The target is the bacterial ribosomal large subunit pseudouridine synthase C.

Target sequence: MAERNKPQIEVLYEDDHLLAVNKPAGVVSVPAPHIQDFKTLQGQIRTWALTEGKPYKPYLLNRLDRDTSGVLLLGKYPRDREALEGIFQDSRTQKTYLAMVKWVPKQAEGSIKIPLEARTGNIKVPAVTHYKILKKIAHASILEVRIETGRRHQIRKHLAAIGHPLVLDREYGDRTFNNQYQRRNKGKGRFFLHSWKTRFFHPFLKKELEIEAPVDY

Starting binder: MSEEFRRFIAAKIDYFTDTFEAYKRKNPGASEEAKRRMLAFLIRLFFEDVRRKDEELRRRAAAQ

Folding the sequences together gives this model.
Amino acid sequence: MAERNKPQIEVLYEDDHLLAVNKPAGVVSVPAPHIQDFKTLQGQIRTWALTEGKPYKPYLLNRLDRDTSGVLLLGKYPRDREALEGIFQDSRTQKTYLAMVKWVPKQAEGSIKIPLEARTGNIKVPAVTHYKILKKIAHASILEVRIETGRRHQIRKHLAAIGHPLVLDREYGDRTFNNQYQRRNKGKGRFFLHSWKTRFFHPFLKKELEIEAPVDY
Amino acid sequence: MSEEFRRFIAAKIDYFTDTFEAYKRKNPGASEEAKRRMLAFLIRLFFEDVRRKDEELRRRAAAQ
């Protein structure tokens, strides 16, 4: 009966070197203090691979926040790690997200170039986020968001900085707005940020691929 | 052997045992050779996990 309650792994793409999955919101990507390996997405994917009879131990090439959903890439074999890790260091790689934000930005498209704090120290580093309005809804909007840099919580911080934080973001959001939103929409307790499309050069196939995690917005 | 290490080993035995049984349930047509190869692979992963945990515990003890 544990299998009935276990999250299913949604495979978006697979070849001899690479695996892509659709990460659900609410699952941490890798082990952390007080979080057991088998509960992380990496741990779940590894168990899935073993029970499917796959002769490899998948490893994450990128990470998404616990409450962020969408495209995650994994390598299969240790010998491929260096080449595959280069995907996210390559300037050709494009990451496109969908985000639900408070209210509607005044401009239909925009760029946010506010430097963000580095993980350690007080140093500000470059960060660039582009957005485009896709859909307007009551008191909110859905944005297409493309990033050139991948700083910690970059999209969440940048959208908040321009007055349009993610709806239900508890860290960077608007508490009053979120409380009202949650009352109107019982059962919805997390923000919507989805890694919708990842476009990259495949180092073994020697061609560009685009992996999409479909979602209704 | 520390209690932490002993508990870790016991948990890993349970995990790999359950995983092999799940593999067999999901692959009822697997040949005996395929099952043997999968079991050998799981045993290797078990020892890799045990070795890493032992190294971690030794590092922590040395840091004190």
């Amino acid at each position: 009966m544990a299998e009935r309650n276990k999250p299913q792994i949604e495979v978006l793409y697979e070849d001899d070197h690479l695996l892509a999955v659709n990460k659900p919101a609410g699952v941490v990507s890798v082990p952390a203090p007080h979080i057991q390996d088998f509960k992380t997405l990496q741990g779940q994917i590894r168990t899935w691979a073993l029970t499917e009879g796959k002769p490899y131990k998948p490893y994450l090439l990128n990470r998404l926040d616990r409450d962020t959903s969408g495209v995650l890439l994994l390598g299969k074999y240790p010998r491929d790690r260096e080449a595959l890790e280069g995907i996210f260091q390559d300037s050709r790689t494009q990451k496109t997200y969908l985000a639900m934000v408070k209210w509607v930005p005044k401009q239909a498209e925009g760029s946010i170039k506010i430097p963000l704090e580095a993980r350690t120290g007080n140093i500000k580093v470059p960060a660039v986020t582009h957005y485009k309005i896709l859909k307007k809804i009551a008191h909110a909007s859905i944005l297409e968001v493309r990033i050139e840099t991948g700083r910690r919580h970059q999209i969440r911080k940048h959208l908040a900085a321009i007055g349009h934080p993610l709806v239900l973001d508890r860290e960077y959001g608007d508490r009053t707005f979120n409380n009202q939103y949650q009352r109107r929409n019982k059962g919805k307790g997390r923000f919507f940020l989805h890694s919708w499309k990842t476009r990259f050069f495949h180092p073994f196939l020697k061609k560009e691929l685009e992996i999409e995690a479909p979602v209704d917005y | 052997m520390s209690e932490e290490f002993r508990r870790f080993i016991a948990a890993k035995i349970d995990y790999f045992t359950d995983t092999f049984e799940a593999y067999k349930r999901k692959n009822p047509g697997a040949s005996e050779e395929a099952k043997r190869r999968m079991l050998a692979f799981l045993i290797r992963l078990f020892f890799e996990d045990v070795r890493r945990k032992d190294e971690e515990l030794r590092r922590r003890a040395a840091a004190q």

All structures and changes in binding described here are a computer model's predictions, not measurements.

## Candidate 1

Q: In the starting binder, Y15 hydrogen-bonds to and rests against target T47, F16 grazes target L50, and F41 lies against target L50, P55 and Y56. What do Y15F, F16N and F41W do together?

A: The modelled interface deteriorates sharply, and the binder has no reliable placement. Phenylalanine lacks the hydroxyl of Y15, asparagine is polar, and tryptophan may be too bulky at 41. Any of these could contribute. The starting design remains the running best.

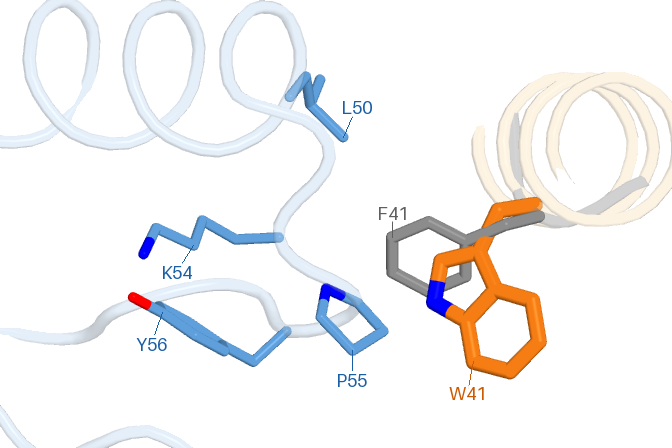
Binder F41W, overlaid on the earlier pose near target L50, K54, P55 and Y56, with the old side chain gray, the new one orange and target residues blue. In every panel, a dashed line is a polar contact in that particular model; a bond that most other predictions lack is treated as absent in the text.

## Candidate 2

Q: Binder K12 and R44 have no steady target contact, while R52 sits near the like-charged K57 of the target. How does K12Q with R44E and R52E fare?

A: Computed binding goes up. Binder E52 forms a salt bridge with target K57, and binder D49 gains one with target R46, although binder K26 loses its hydrogen bond to target T51. Q12 and E44 make no steady contact. Turning repulsion into attraction is a plausible reason, but no swap is tested alone. All three carry forward in the new running best.

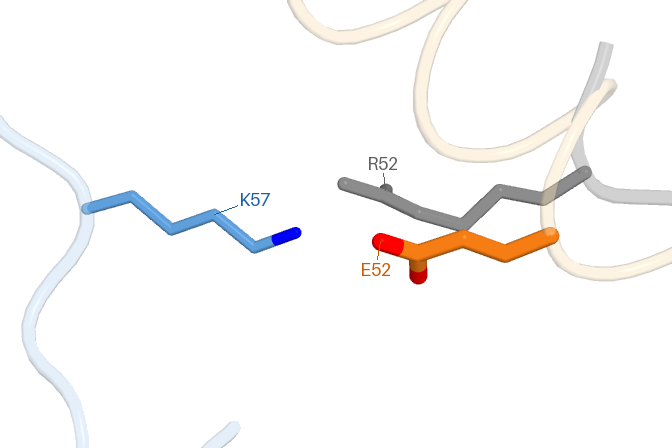
Binder R52E beside target K57.

## Candidate 3

Q: Binder A22 touches target T51, R25 has no steady partner, and F41 covers target L50, P55 and Y56. What follows from A22D, R25Q and F41L?

A: The candidate scores far below the running best, with no dependable pose. Aspartate may place a charge in a close contact, and leucine may cover less of the nonpolar patch than a ring does.

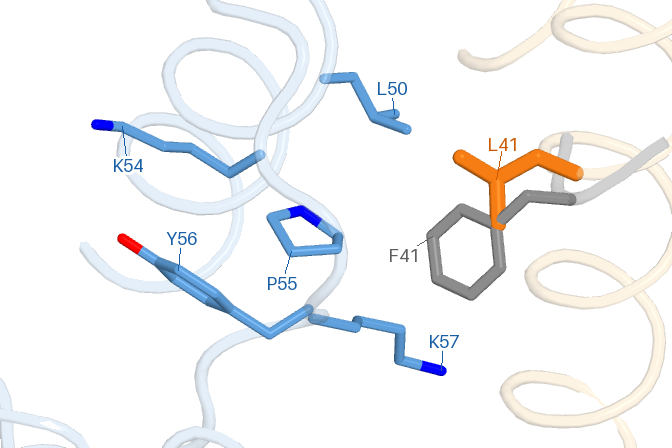
Binder F41L with target L50, K54, P55, Y56 and K57.

## Candidate 4

Q: Neither A11 on the binder's first helix nor A34 on its second touches the target steadily. Do A11S and A34E matter?

A: Computed binding is essentially unchanged. The new residues also make no steady contact, which probably explains why polar side chains are tolerated here. Neither swap is kept.

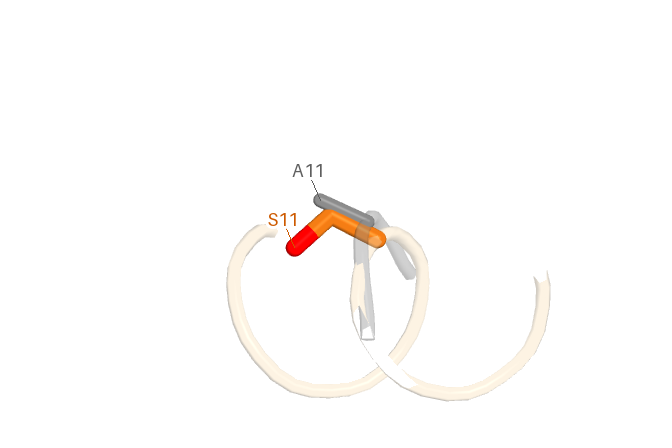
Binder A11S, with no target residue near enough to draw.

## Candidate 5

Q: Binder Y15 hydrogen-bonds to target T47, D18 brushes target N5, and F41 sits on the patch around target L50. What happens with Y15L, D18Y and F41V?

A: The modelled interaction gets much weaker, and no trustworthy pose emerges. Two aromatic contact residues shrink at once, and leucine cannot supply the hydrogen bond. Those losses are plausible causes, though the larger residue at 18 could also interfere.

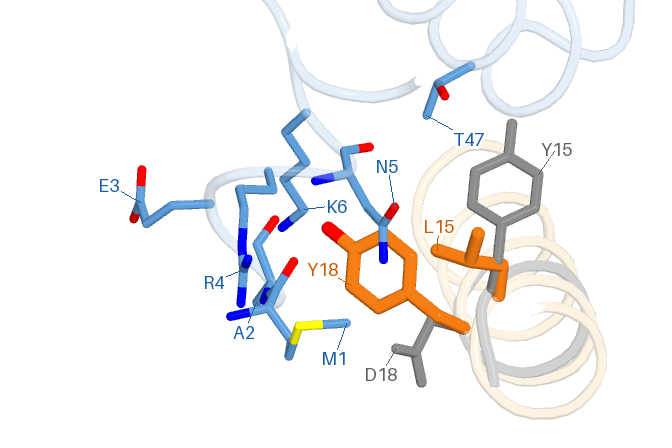
Binder Y15L and D18Y, overlaid on the earlier pose, with target M1 through K6 and T47.

## Candidate 6

Q: Binder A22 meets target T51, L45 lies against target L50 and K57, and D49 forms salt bridges with target R46 and K57. What is the effect of A22I, L45E and D49N?

A: The set is predicted to diminish binding greatly, leaving the pose uncertain. Glutamate at 45 might seem to suit the target lysine, but it also brings charge next to target L50. Meanwhile, asparagine cannot form salt bridges, and isoleucine may crowd target T51.

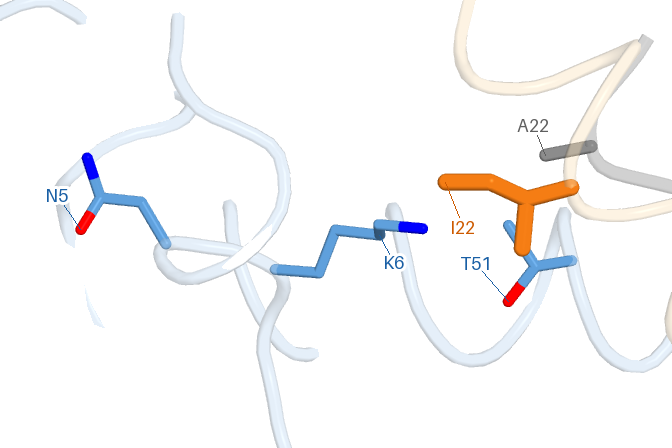
Binder A22I with target N5, K6 and T51.

## Candidate 7

Q: Binder D18 only skims target N5, R25 has no steady contact, and M38 rests on target G53 and P55. How do D18T, R25Q and M38Y compare with the running best?

A: Computed binding drops steeply, and the model cannot place the binder with confidence. M38 is the most involved of the three old residues, so one suspicion is that a rigid tyrosine fits this target loop less well than flexible methionine.

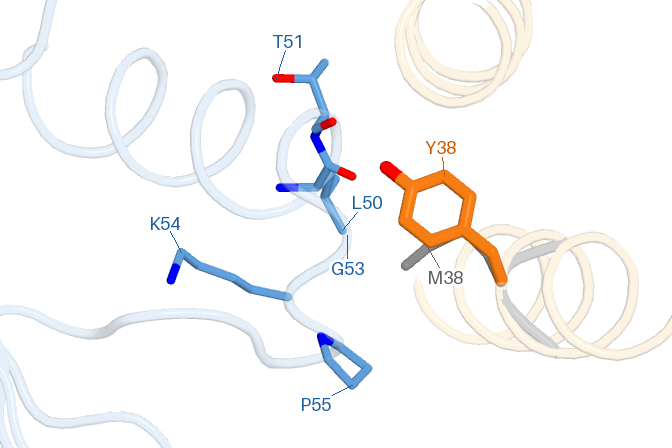
Binder M38Y, overlaid on the earlier pose, with target L50, T51, G53, K54 and P55.

## Candidate 8

Q: Binder A22 contacts target T51, and L45 contacts target L50 and K57. What comes of A22E and L45Q?

A: The modelled interface deteriorates badly, with no reliable arrangement of the two proteins. Both swaps make a nonpolar contact polar. Burying polar groups without partners is costly and could explain the result, although the two effects cannot be separated.

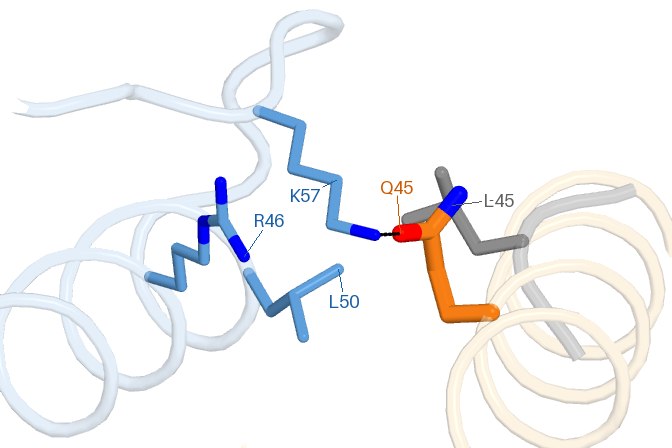
Binder L45Q with target R46, L50 and K57.

## Candidate 9

Q: Binder F16 now grazes target R46, N27 in the binder's loop hydrogen-bonds to the backbone of target T51, and M38 lies on target G53 and P55. What about F16Q, N27T and M38K?

A: This combination scores well below the running best and yields no convincing pose. Threonine may be too short to reach the target backbone, while lysine introduces charge at a nonpolar contact. Losing F16 might also affect the binder's own packing.

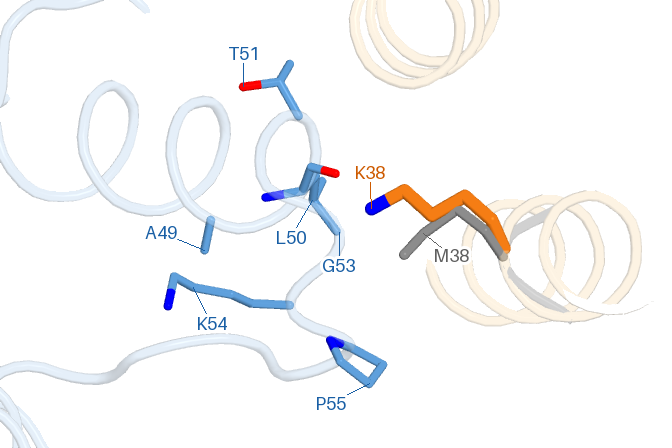
Binder M38K, overlaid on the earlier pose, with target A49, L50, T51, G53, K54 and P55.

## Candidate 10

Q: Binder Q12 and F47 both lack steady contact with the target. What do Q12A and F47R change?

A: The modelled interaction holds about level. Neither A12 nor R47 engages the target, so even trading a ring for a charge seems to matter little at this position. The running best stays as it is.

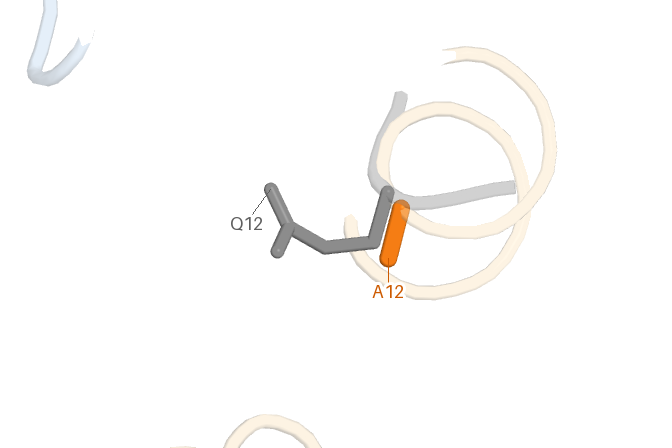
Binder Q12A, with no target residue within drawing range.

## Candidate 11

Q: Binder T19 touches target L50, M38 touches target G53 and P55, and F41 spans target L50, P55 and Y56. How does the binder respond to T19N, M38W and F41I?

A: Computed binding goes down a long way, and the pose becomes unreliable. Position 19 loses a methyl group, 38 grows, and 41 loses its ring. Together these probably spoil the fit around target L50 and P55.

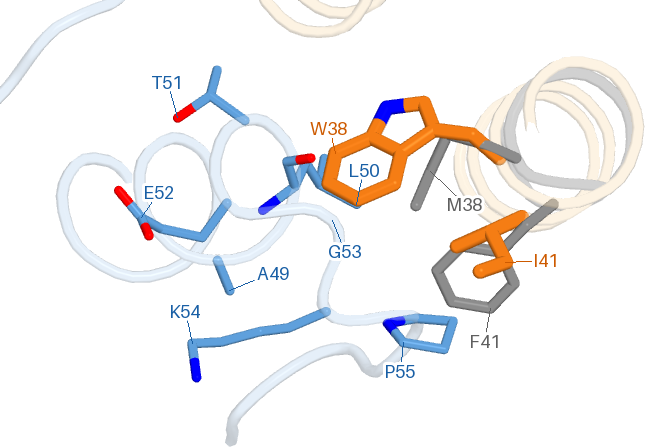
Binder M38W and F41I, overlaid on the earlier pose, with target A49 through P55.

## Candidate 12

Q: Binder D18 lightly touches target N5, E48 forms a salt bridge with target K57, and D49 pairs with target R46 and K57. What results from D18N, E48D and D49E?

A: The modelled interaction becomes far weaker. N18 and D48 have no steady contact, E49 keeps only target K57, and binder E52 loses its bridge to that lysine. Positions 48 and 49 are still acidic, which suggests that reach and geometry matter as well as charge.

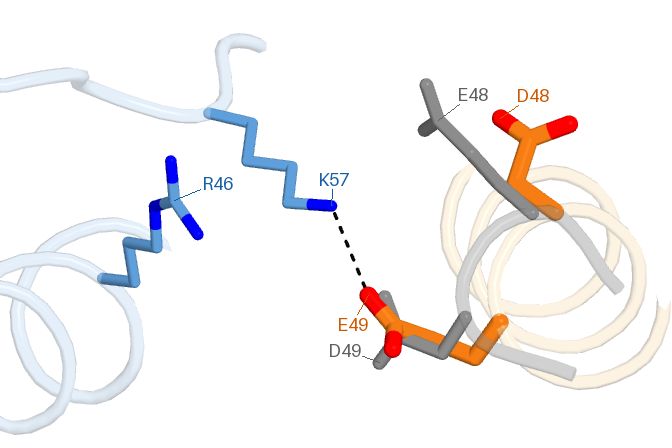
Binder D49E and E48D with target R46 and K57.

## Candidate 13

Q: Binder Y23 lies against target T51 and G53, and L42 against target L50. Where do Y23W and L42M leave the design?

A: They are predicted to diminish binding substantially. M42 still contacts target L50, but W23 keeps only target T51, and binder N27 loses its hydrogen bond to that residue's backbone. The lost contacts cluster near position 23, hinting that the larger ring disturbs the local fit.

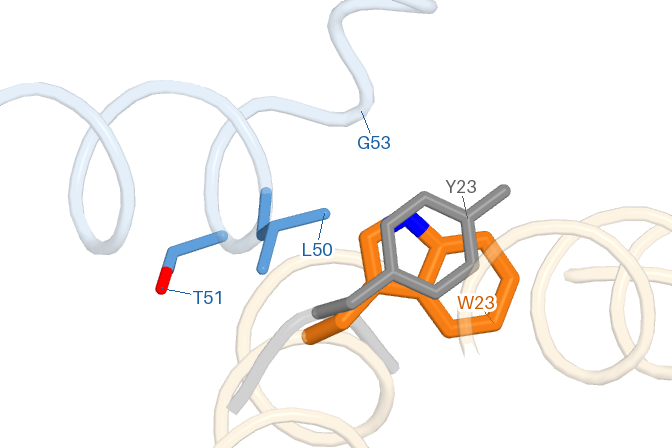
Binder Y23W with target L50, T51 and G53.

## Candidate 14

Q: Binder A22 sits against target T51, F41 against target L50, P55 and Y56, and D49 pairs with target R46 and K57. What do A22E, F41Y and D49M bring?

A: The candidate scores far below the running best, without a credible pose. Tyrosine adds only a hydroxyl at 41, but the other swaps put a charge beside target T51 and remove one from a salt-bridging position. The loss therefore cannot be pinned on tyrosine.

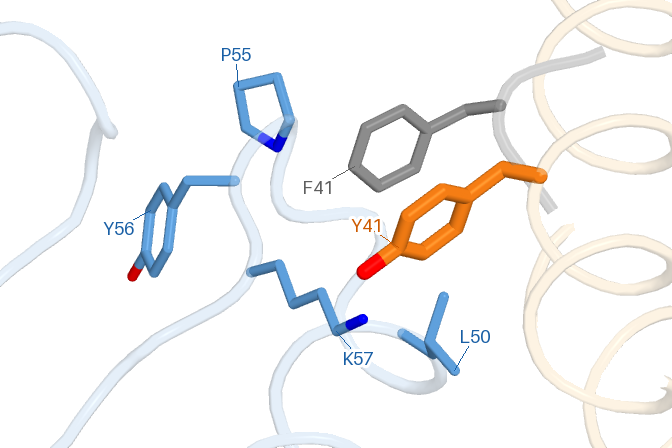
Binder F41Y with target L50, P55, Y56 and K57.

## Candidate 15

Q: Binder M38 contacts target G53 and P55, and D49 bridges to target R46 and K57. What is the outcome of M38F with D49E?

A: Computed binding falls heavily, and no dependable placement is found, even though 38 stays nonpolar and 49 stays acidic. Every replacement tried at either position appears in a much lower-scoring candidate, suggesting that shape matters at one or both.

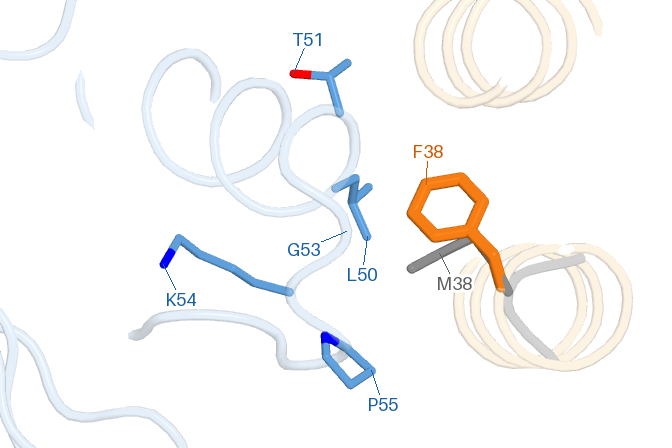
Binder M38F, overlaid on the earlier pose, with target L50, T51, G53, K54 and P55.

## Candidate 16

Q: Binder D18 makes marginal contact with target N5, and L42 rests on target L50. What does pairing D18N with L42M do?

A: The pair is predicted to boost binding and becomes the running best. N18 has no steady contact, M42 stays on target L50, and binder A22 no longer rests on target T51. These contacts do not explain the gain. The result does suggest that the losses in candidates 12 and 13 come from the swaps that accompany D18N and L42M there.

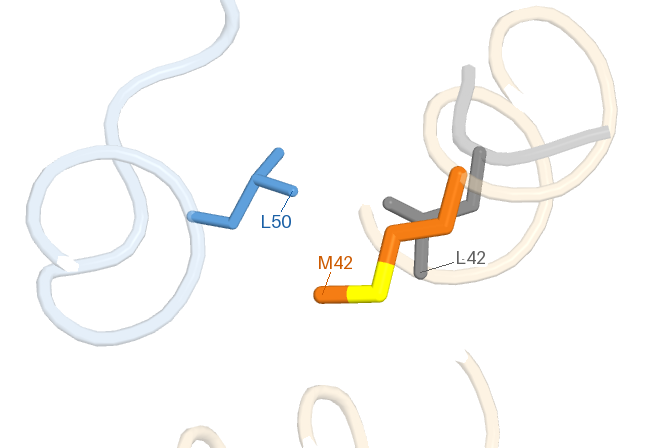
Binder L42M beside target L50.

## What the target wants

Candidate 16 is the best overall, carrying K12Q, D18N, L42M, R44E and R52E. It scores far above the starting design and has a confidently predicted interface.

Final binder: MSEEFRRFIAAQIDYFTNTFEAYKRKNPGASEEAKRRMLAFMIELFFEDVREKDEELRRRAAAQ

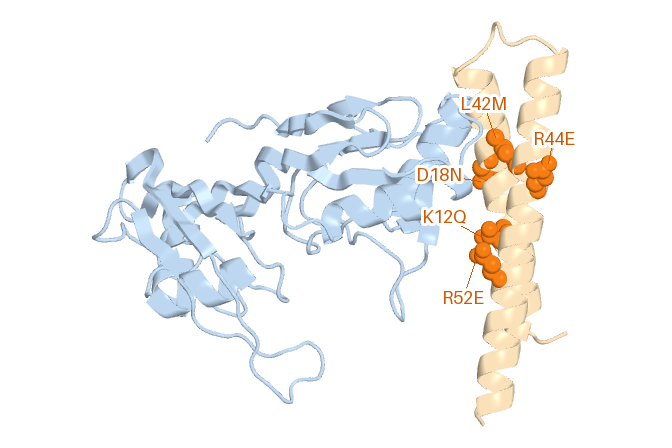
The final complex, with the target pale blue, the binder pale orange and side chains that differ from the start as orange spheres.

The predictions favor a closely fitted, mostly nonpolar surface around target L50, built from binder T19, F41, M42 and L45. F41 also covers target P55 and Y56, while flexible M38 lies on target G53 and P55.

Along the target helix, they favor tyrosine at binder 15, hydrogen-bonded to target T47, and at binder 23, against target T51 and G53. Binder N27 bonds to the backbone of target T51, and binder K26 pairs with target E52, though it also lies near the like-charged target K6.

Target R46 and K57 appear to prefer acidic partners, supplied in the final design by binder D49 and E48 respectively. Glutamate at binder 52 removes a nearby positive charge, although its own salt bridge is not among the final contacts.

The predictions argue against replacing M38 or F41, making L45 polar, enlarging A22 or Y23, and changing the length of the acids at 48 and 49. These warnings all come from combined swaps, so each is an inference. Binder positions 11, 12, 34 and 47, which make no steady contact, appear more forgiving.